# Mutating a nanobody against a Francisella single-stranded DNA-binding protein

The target is the single-stranded DNA-binding protein of Francisella sp. SYW-9: MSTLNRLTLIGRLGQDPEVKTTEKGLKIANFSIATNGGSKDNPTTTWHRLTVFDKSAEFVEQYYHKGDLVLVDGELENRAYNDKDGNKKYQLQIKVRRTQPLSSARSTNNSDNIPTMEDLNTVDDIAY

The starting nanobody is: EVQLVESGGGLVQAGGSLRLSCVASGIIIRLETMAWYRQPPGNERDWVATIIDSTPVYADSVKGRFTVSRDNAKNTLYLQMNSLEPEDTATYYCWDFNNQIWGQGTLVTVSS

Folding the sequences together gives this model.
Amino acid sequence: MSTLNRLTLIGRLGQDPEVKTTEKGLKIANFSIATNGGSKDNPTTTWHRLTVFDKSAEFVEQYYHKGDLVLVDGELENRAYNDKDGNKKYQLQIKVRRTQPLSSARSTNNSDNIPTMEDLNTVDDIAY
Amino acid sequence: EVQLVESGGGLVQAGGSLRLSCVASGIIIRLETMAWYRQPPGNERDWVATIIDSTPVYADSVKGRFTVSRDNAKNTLYLQMNSLEPEDTATYYCWDFNNQIWGQGTLVTVSS
């Protein structure tokens, strides 16, 4: 029996992506998007942590900004880390497979076409 | 390889309606997420609507006037545009998220 781990979200960035480069030269971009849910009388906002790698990280570094509406497709991960006291903790995040800008919060872009991510690579080489 | 061909554009008077089609051909695998974008003359390409499986999402500027739908048997995405305004004048592009492919576009002109 095969398993499925796939999710798709449309949401707005809470802040500009944070980009890092590993010792091996791999780019990693992190950002969060908000989705709205709940009921008319009790609305909620859910924040999702996203991680994007390599060429996709370059794309989001260049094109994604706070307030932008974006589409992401990826898989859910429960990433382990150690807190300040050395205790092992887990944080839900989404490993992004593909993403697409939908609308910009900024009106400063020229009349260029909306960029696409033709070569959204899965990050096969990064262990979590 | 997937190819997308839009059709149905043309000249229409303000207040009118038009239905755009986007036919996908070739070796088609997983057309789960498709979208419509538009590029007004001299401006950036703007997002119009996305359909994920059977669930549509719309830009605020077209919500209530435009309806995206699909016919999986024909591998066709539709955009029904009602209550058209001159500001809807643009070249409309179909886009497939999974294959990262754009169509050629179809021009819609809305006269006042």
């Amino acid at each position: 029996m095969s398993t499925l781990n796939r999710l798709t979200l449309i949401g707005r960035l809470g802040q500009d992506p944070e980009v890092k480069t590993t010792e091996k030269g791999l780019k990693i971009a992190n950002f969060s998007i908000a989705t709205n849910g709940g009921s008319k009388d009790n609305p909620t906002t859910t924040w999702h942590r996203l991680t994007v790698f390599d060429k996709s990280a370059e794309f989001v570094e260049q094109y994604y900004h706070k307030g932008d509406l974006v589409l992401v497709d990826g898989e859910l991960e429960n990433r382990a880390y150690n807190d300040k006291d050395g205790n092992k903790k887990y944080q839900l995040q989404i490993k992004v497979r593909r993403t697409q800008p939908l609308s910009s919060a900024r009106s400063t872009n020229n009349s260029d076409n909306i960029p696409t991510m033709e070569d959204l690579n899965t990050v096969d080489d990064i262990a979590y | 390889e997937v190819q997308l061909v839009e059709s149905g554009g043309g000249l229409v008077q303000a207040g009118g309606s038009l239905r755009l089609s986007c036919v996908a051909s070739g070796i088609i695998i997983r057309l789960e997420t498709m979208a419509w974008y538009r590029q007004p003359p001299g401006n950036e390409r703007d997002w119009v609507a996305t359909i994920i499986d059977s669930t549509p999402v719309y830009a605020d500027s077209v919500k209530g006037r435009f309806t995206v739908s699909r016919d999986n048997a024909k591998n066709t995405l539709y955009l029904q545009m009602n209550s058209l305004e001159p500001e809807d004048t643009a070249t409309y592009y179909c886009w497939d998220f999974n294959n990262q492919i754009w169509g050629q576009g179809t021009l819609v002109t809305v006269s006042s």

The site spans target strands carrying nonpolar Ile10, Leu69, Leu71 and Leu102 alongside polar Asp73, Arg98 and Gln100, and continues through a loop containing Ile114 to a helix at Met117 and Glu118. The binder's CDR2 lies over target Ile10, its CDR3 reaches from target Leu71 to the helix, and its framework meets both strands and loop.

All structures and binding effects here are computed, and none has been tested experimentally. Numbering is sequential along each chain, with no antibody scheme, and every mutation is in the binder.

1. The first variant pairs T50I with F97I. Binder Thr50 in CDR2 grazes target Leu71 and Leu102, while Phe97 in CDR3 covers target Leu71, Asp73 and Arg98 through Gln100. Predicted binding is up, and both mutations are kept. In a shifted pose, Ile50 rests on target Ile10 and Leu102, Ile97 makes only light contact, and framework Tyr37, Glu44 and Asp46 form new hydrogen bonds. Isoleucine plausibly suits that nonpolar patch better than threonine, though neither mutation is isolated here.

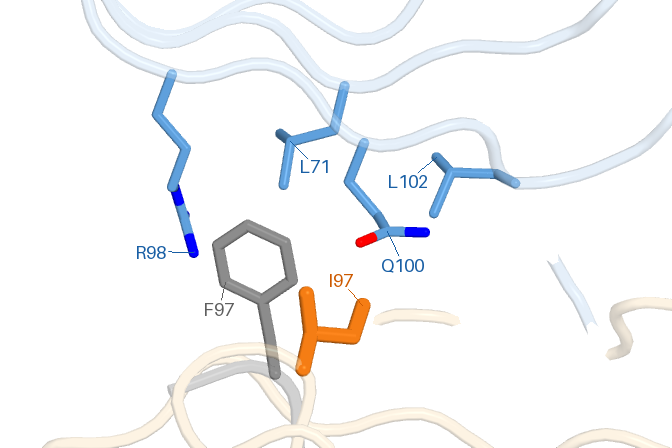
F97I near target Leu71, Arg98, Gln100 and Leu102, with the old side chain gray, the new one orange and target residues blue. Each close-up shows one of several predicted models, with close polar atoms joined by dashes; a bond that most other predictions lack is treated as absent in the text.

2. I50L and Q100T replace the isoleucine on target Ile10 and Leu102 and a CDR3 glutamine that hydrogen-bonds to target Gln100 and touches Thr116. This variant is a far weaker predicted binder than the best design so far. The pose moves, Leu50 retains only target Ile10, and Thr100 has no lasting contact. Either loss could be responsible.

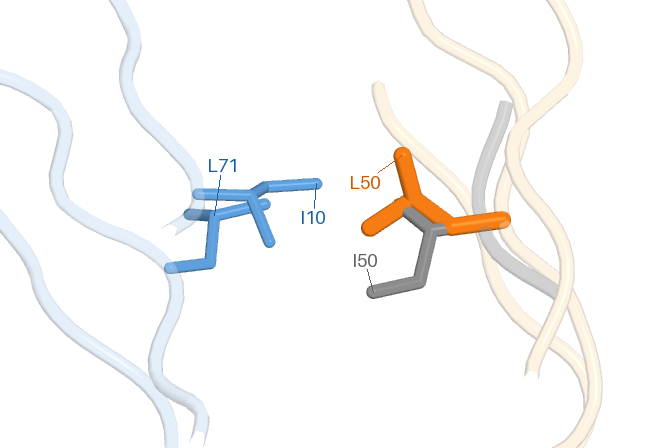
I50L beside target Ile10 and Leu71.

3. Next come T55S, I97F and N98Y. Binder Thr55 has no consistent contact, Ile97 skims target Leu71, Arg98, Gln100 and Leu102, and binder Asn98 brushes target Arg98. Together they are a large setback for modeled binding. Phe97 regains its original contacts, but the pose shifts and binder Tyr37 and Glu44 lose hydrogen bonds to the target backbone. More local packing may come at the framework's expense.

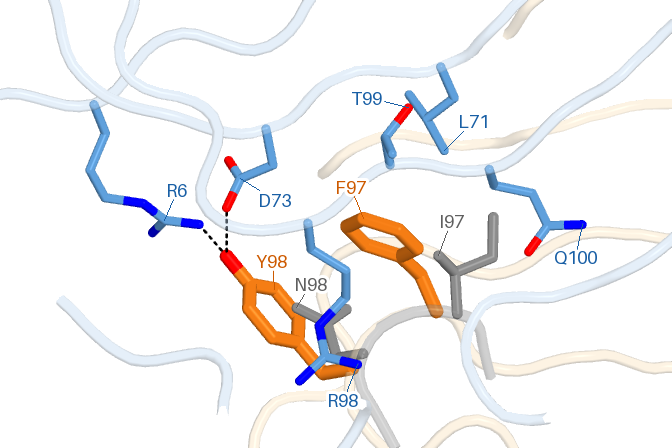
I97F and N98Y with target Arg6, Leu71, Asp73 and Arg98 through Gln100.

4. N98L alone replaces the asparagine at the edge of target Arg98. Predicted binding is essentially flat, and the mutation is not kept. Leu98 lies against that arginine and hydrogen-bonds to it through its own backbone, but the added contacts bring no evident benefit.

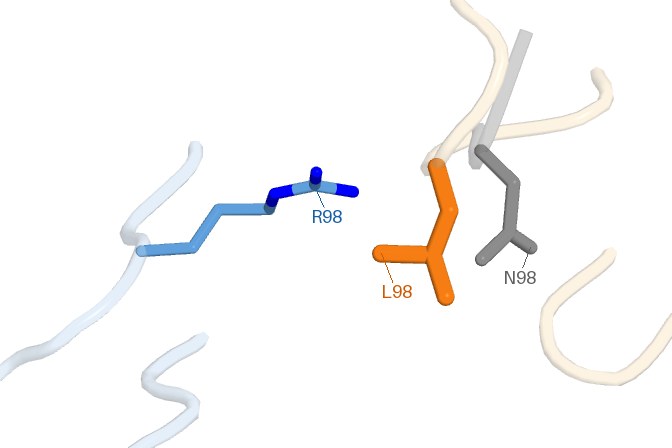
N98L next to target Arg98.

5. I50F and W95P change the isoleucine on target Ile10 and Leu102 and the CDR3 tryptophan on target Gln100 and Ile114. The variant is expected to bind far more weakly. No reliable complex emerges. Phenylalanine might crowd the patch, while proline removes a broad ring and constrains the backbone.

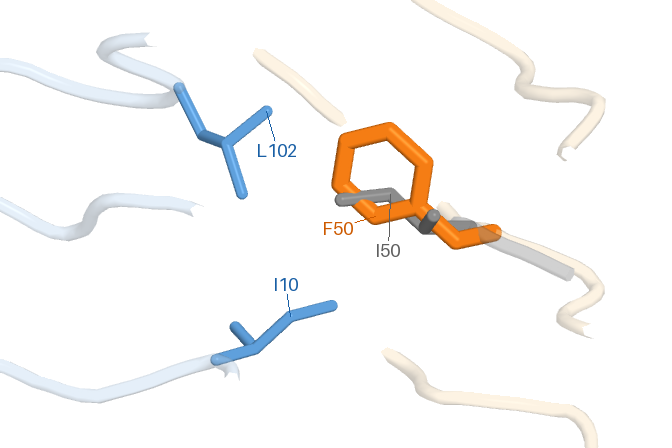
I50F overlaid on the earlier pose, by target Ile10 and Leu102.

6. W95V changes only the tryptophan lying against target Gln100 and Ile114. It is a major setback for predicted binding, and the binder cannot be placed with confidence. Valine is probably too small to bridge the target's strand and loop as tryptophan does.

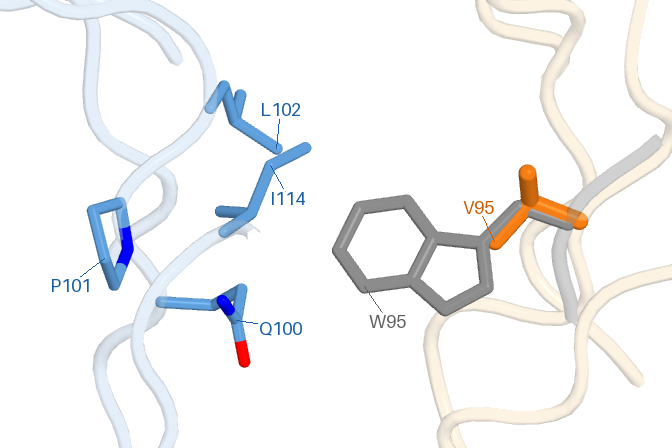
W95V overlaid on the earlier pose, with target Gln100, Pro101, Leu102 and Ile114.

7. I50V, W95L and I97V shrink the side chains facing target Ile10 and Leu102, Gln100 and Ile114, and the Leu71 region, respectively. Computed binding is down. The pose shifts, Val50 only grazes target Ile10 and Leu71, and Leu95 and Val97 both settle on target Gln100. The smaller residues seem to cover the nonpolar surface less well.

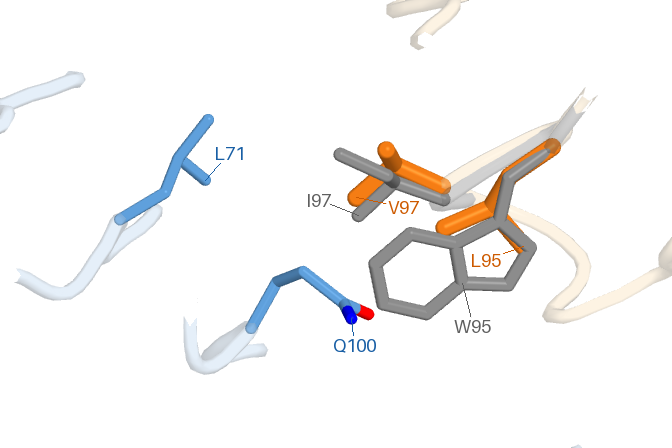
W95L and I97V near target Leu71 and Gln100.

8. I50N, V57D and I97Y alter binder Ile50, on target Ile10 and Leu102; Val57, just reaching target Ile10; and Ile97, lightly touching the surface around target Leu71. The result is a much weaker binder in the prediction, with no dependable pose. Polar and charged groups facing a hydrophobic patch are a likely cause.

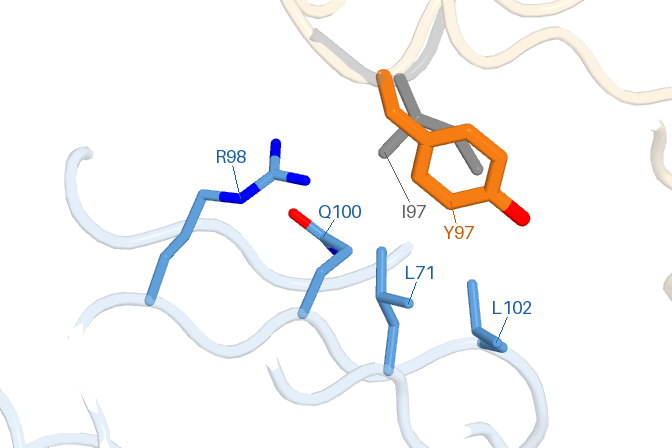
I97Y overlaid on the earlier pose, among target Leu71, Arg98, Gln100 and Leu102.

9. I52A shortens a CDR2 isoleucine that sits on target Ile10. Introduced alone, it is a severe setback for modeled binding. The binder's placement becomes uncertain, suggesting that this hydrophobic contact helps anchor CDR2.

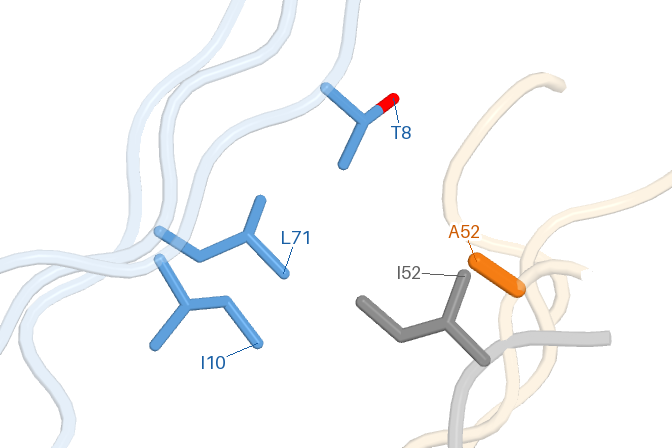
I52A with target Thr8, Ile10 and Leu71.

10. V57W and N98L replace residues in glancing contact with target Ile10 and Arg98, respectively. Predicted binding falls. Leu98 leans on the arginine, while Trp57 still hardly reaches the isoleucine. Since N98L alone is neutral, the tryptophan is the likelier liability, adding bulk without useful packing.

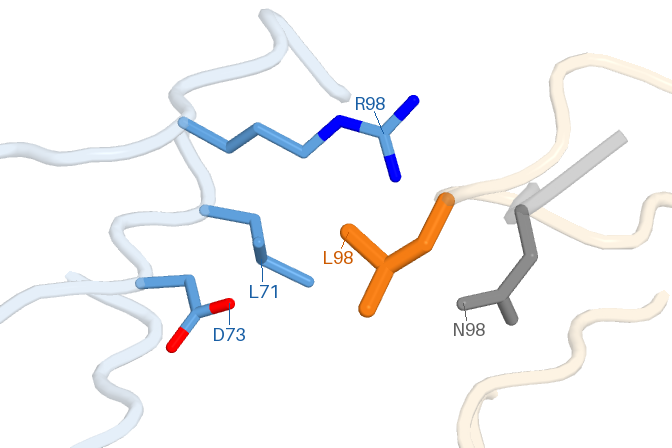
N98L with target Leu71, Asp73 and Arg98.

11. I97D, N98T and Q100E rework a CDR3 stretch that skims target Leu71 and Arg98, hydrogen-bonds to target Gln100 and touches Thr116. This variant is modeled as a far weaker binder and finds no convincing pose. Despite the target's nearby arginine, an acid beside its leucines is probably costly to strip of water.

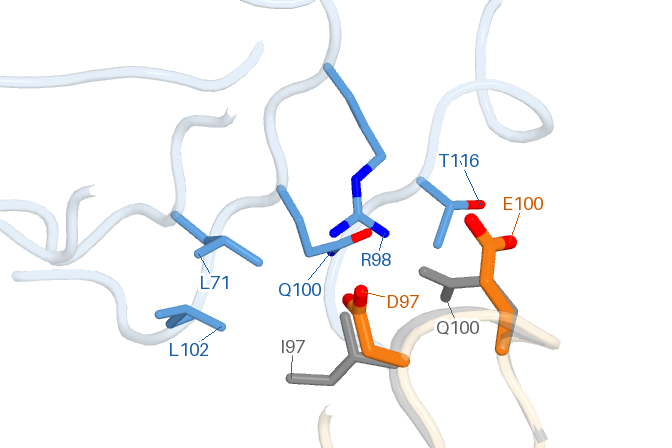
I97D and Q100E overlaid on the earlier pose, near target Leu71, Arg98, Gln100 and Thr116.

12. I52L exchanges the isoleucine on target Ile10 for its isomer. It is a large setback for predicted binding. Leu52 contacts target Thr8 and Ile10, and binder Glu44 loses its packing against target Thr108. These small differences do not explain so large a drop.

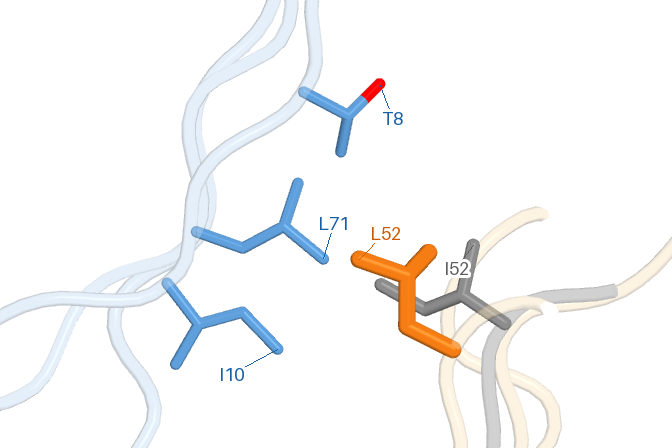
I52L beside target Thr8, Ile10 and Leu71.

13. N98W puts tryptophan where asparagine brushes target Arg98. Predicted binding is up, making this the best design so far. Trp98 spreads across target Leu71, Arg98, Thr99 and Gln100, binder Ile97 packs more firmly, and binder Glu32 forms a salt bridge with target Arg98. The broad indole probably covers surface that leucine and tyrosine did not reach.

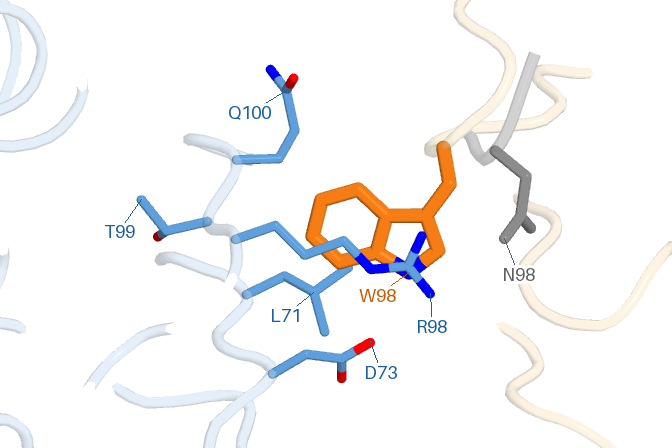
N98W with target Leu71, Asp73 and Arg98 through Gln100.

14. E32S, I50Y and I97M replace the CDR1 partner of target Arg98, the isoleucine on target Ile10 and Leu102, and the isoleucine now on target Leu71 and Gln100. Built on the Trp98 design, this is a much weaker predicted binder. With no trustworthy pose, lost charge pairing and crowding both remain possible causes.

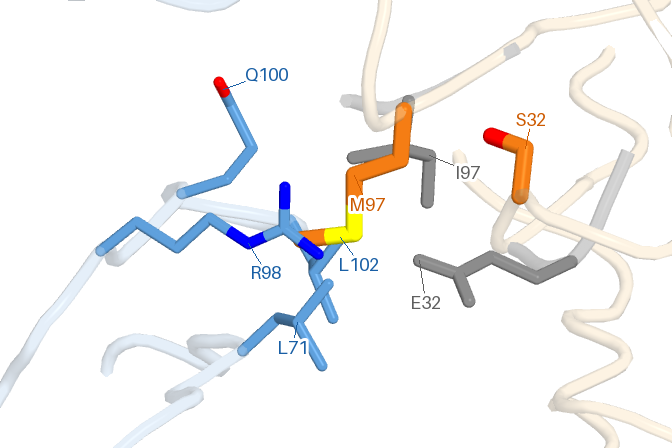
I97M and E32S overlaid on the earlier pose, with target Leu71, Arg98, Gln100 and Leu102.

15. I52T and I97G change the isoleucines resting on target Ile10 and on target Leu71 and Gln100. The pair sets computed binding back sharply, leaving no well-defined complex. Both remove hydrophobic surface, and glycine may also loosen CDR3.

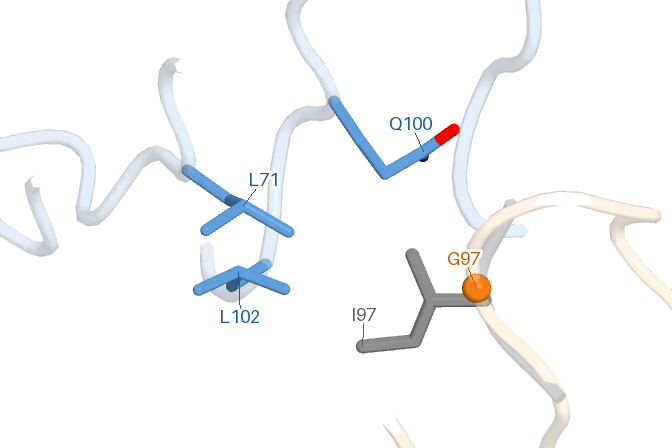
I97G overlaid on the earlier pose, by target Leu71, Gln100 and Leu102.

16. I97L alone moves the branch point of the side chain on target Leu71 and Gln100. Predicted binding is down steeply. Leu97 meets target Leu71, Asp73 and Arg98 in a shifted pose. New contacts form, but binder Tyr37 and Asp46 lose their hydrogen bonds to target Leu102 and Ser103. Isoleucine's shape appears to help set how the whole binder sits.

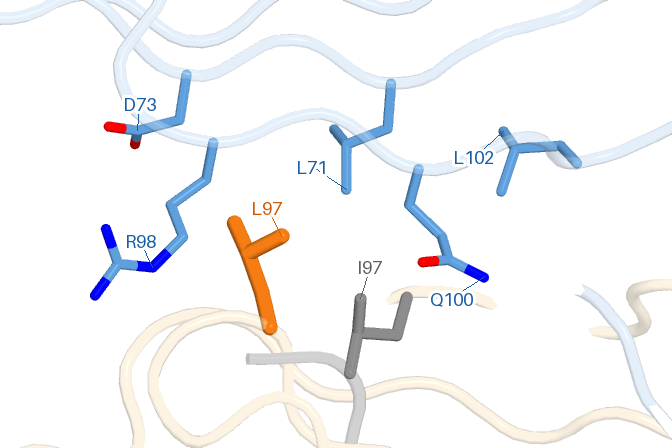
I97L among target Leu71, Asp73, Arg98, Gln100 and Leu102.

17. D53G changes a CDR2 residue with no persistent contact, and W98N reverts the tryptophan covering target Leu71 and Arg98 through Gln100. The variant is expected to be far weaker. Asn98 only grazes target Arg98, and binder Glu32 loses its salt bridge. Losing the indole probably matters, though Gly53 may contribute.

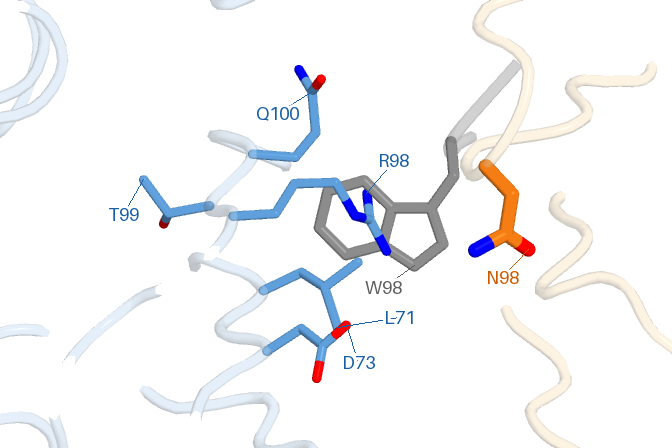
W98N with target Leu71, Asp73 and Arg98 through Gln100.

18. P56T, N99R and Q100H come together. Binder Pro56 and Asn99 have no regular target contact, while binder Gln100 hydrogen-bonds to target Gln100 and touches Thr116. The set improves predicted binding and is carried forward. His100 lies against target Thr116 and Glu118, Thr56 and Arg99 still lack stable contacts, and binder Glu32 loses its salt bridge. Histidine's reach toward the helix may help, but its effect is not isolated.

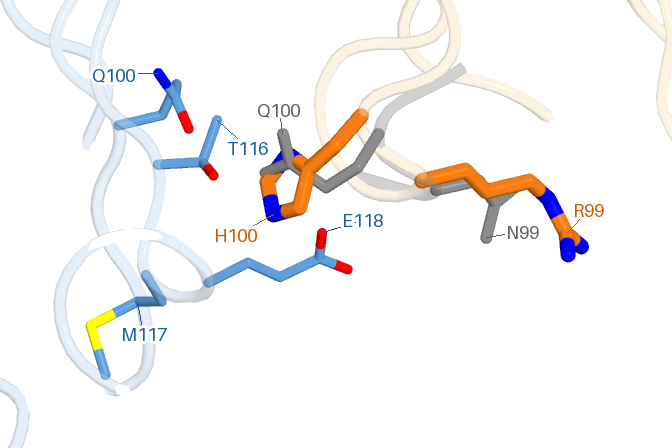
Q100H and N99R with target Gln100, Thr116, Met117 and Glu118.

19. I97N and H100N replace the residues on target Leu71 and Gln100 and on target Thr116 and Glu118. Modeled binding drops heavily, and no credible pose remains. A small amide probably substitutes poorly for isoleucine's nonpolar packing, and losing the histidine ring may add to the cost.

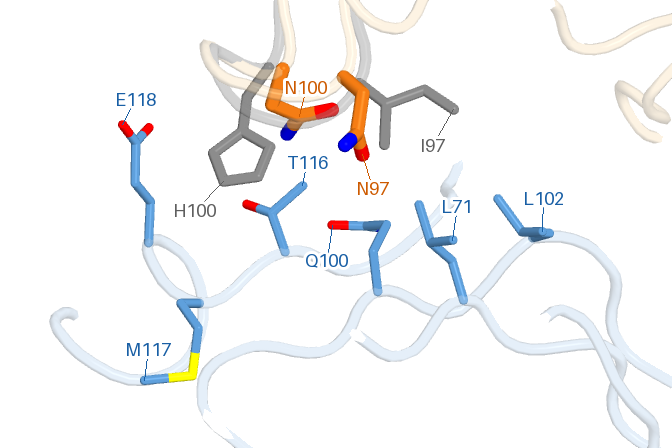
I97N and H100N overlaid on the earlier pose, near target Leu71, Gln100, Thr116 and Glu118.

The best design overall is variant 18, which carries T50I, P56T, F97I, N98W, N99R and Q100H and is predicted to bind far better than the start, with a confidently modeled interface: EVQLVESGGGLVQAGGSLRLSCVASGIIIRLETMAWYRQPPGNERDWVAIIIDSTTVYADSVKGRFTVSRDNAKNTLYLQMNSLEPEDTATYYCWDIWRHIWGQGTLVTVSS

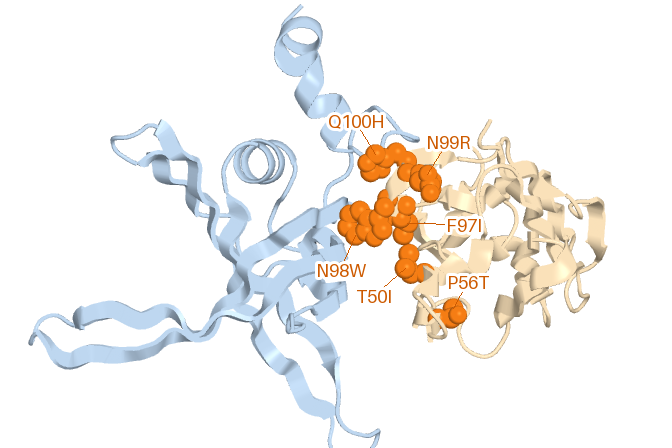
The final complex, with the target pale blue, the binder pale orange and side chains that differ from the start as orange spheres.

On this target, the predictions favor closely fitted hydrophobic side chains over the strands. Binder Ile50 and Ile52 share target Ile10, with Ile50 also reaching target Leu102, and binder Ile97 sits on target Leu71 and Gln100. Shape seems to count, since even leucine is strongly disfavored at 52 and 97; the case for Ile50 rests on combined mutations. Tryptophan is preferred at binder 95, spanning target Gln100 and Ile114, and at binder 98, covering target Leu71 and Arg98 through Gln100.

Around this core, the favored design places binder His100 against target Thr116 and Glu118, while framework Tyr37, Glu44, Arg45 and Asp46 hydrogen-bond to target Leu102, Thr108, Ser111 and Ser103, respectively. A salt bridge to target Arg98 appears dispensable. The predictions argue against shrinking the core side chains or making them polar, against large aromatics at binder 50 or 57, and against gaining local contacts at the cost of the framework's hydrogen bonds.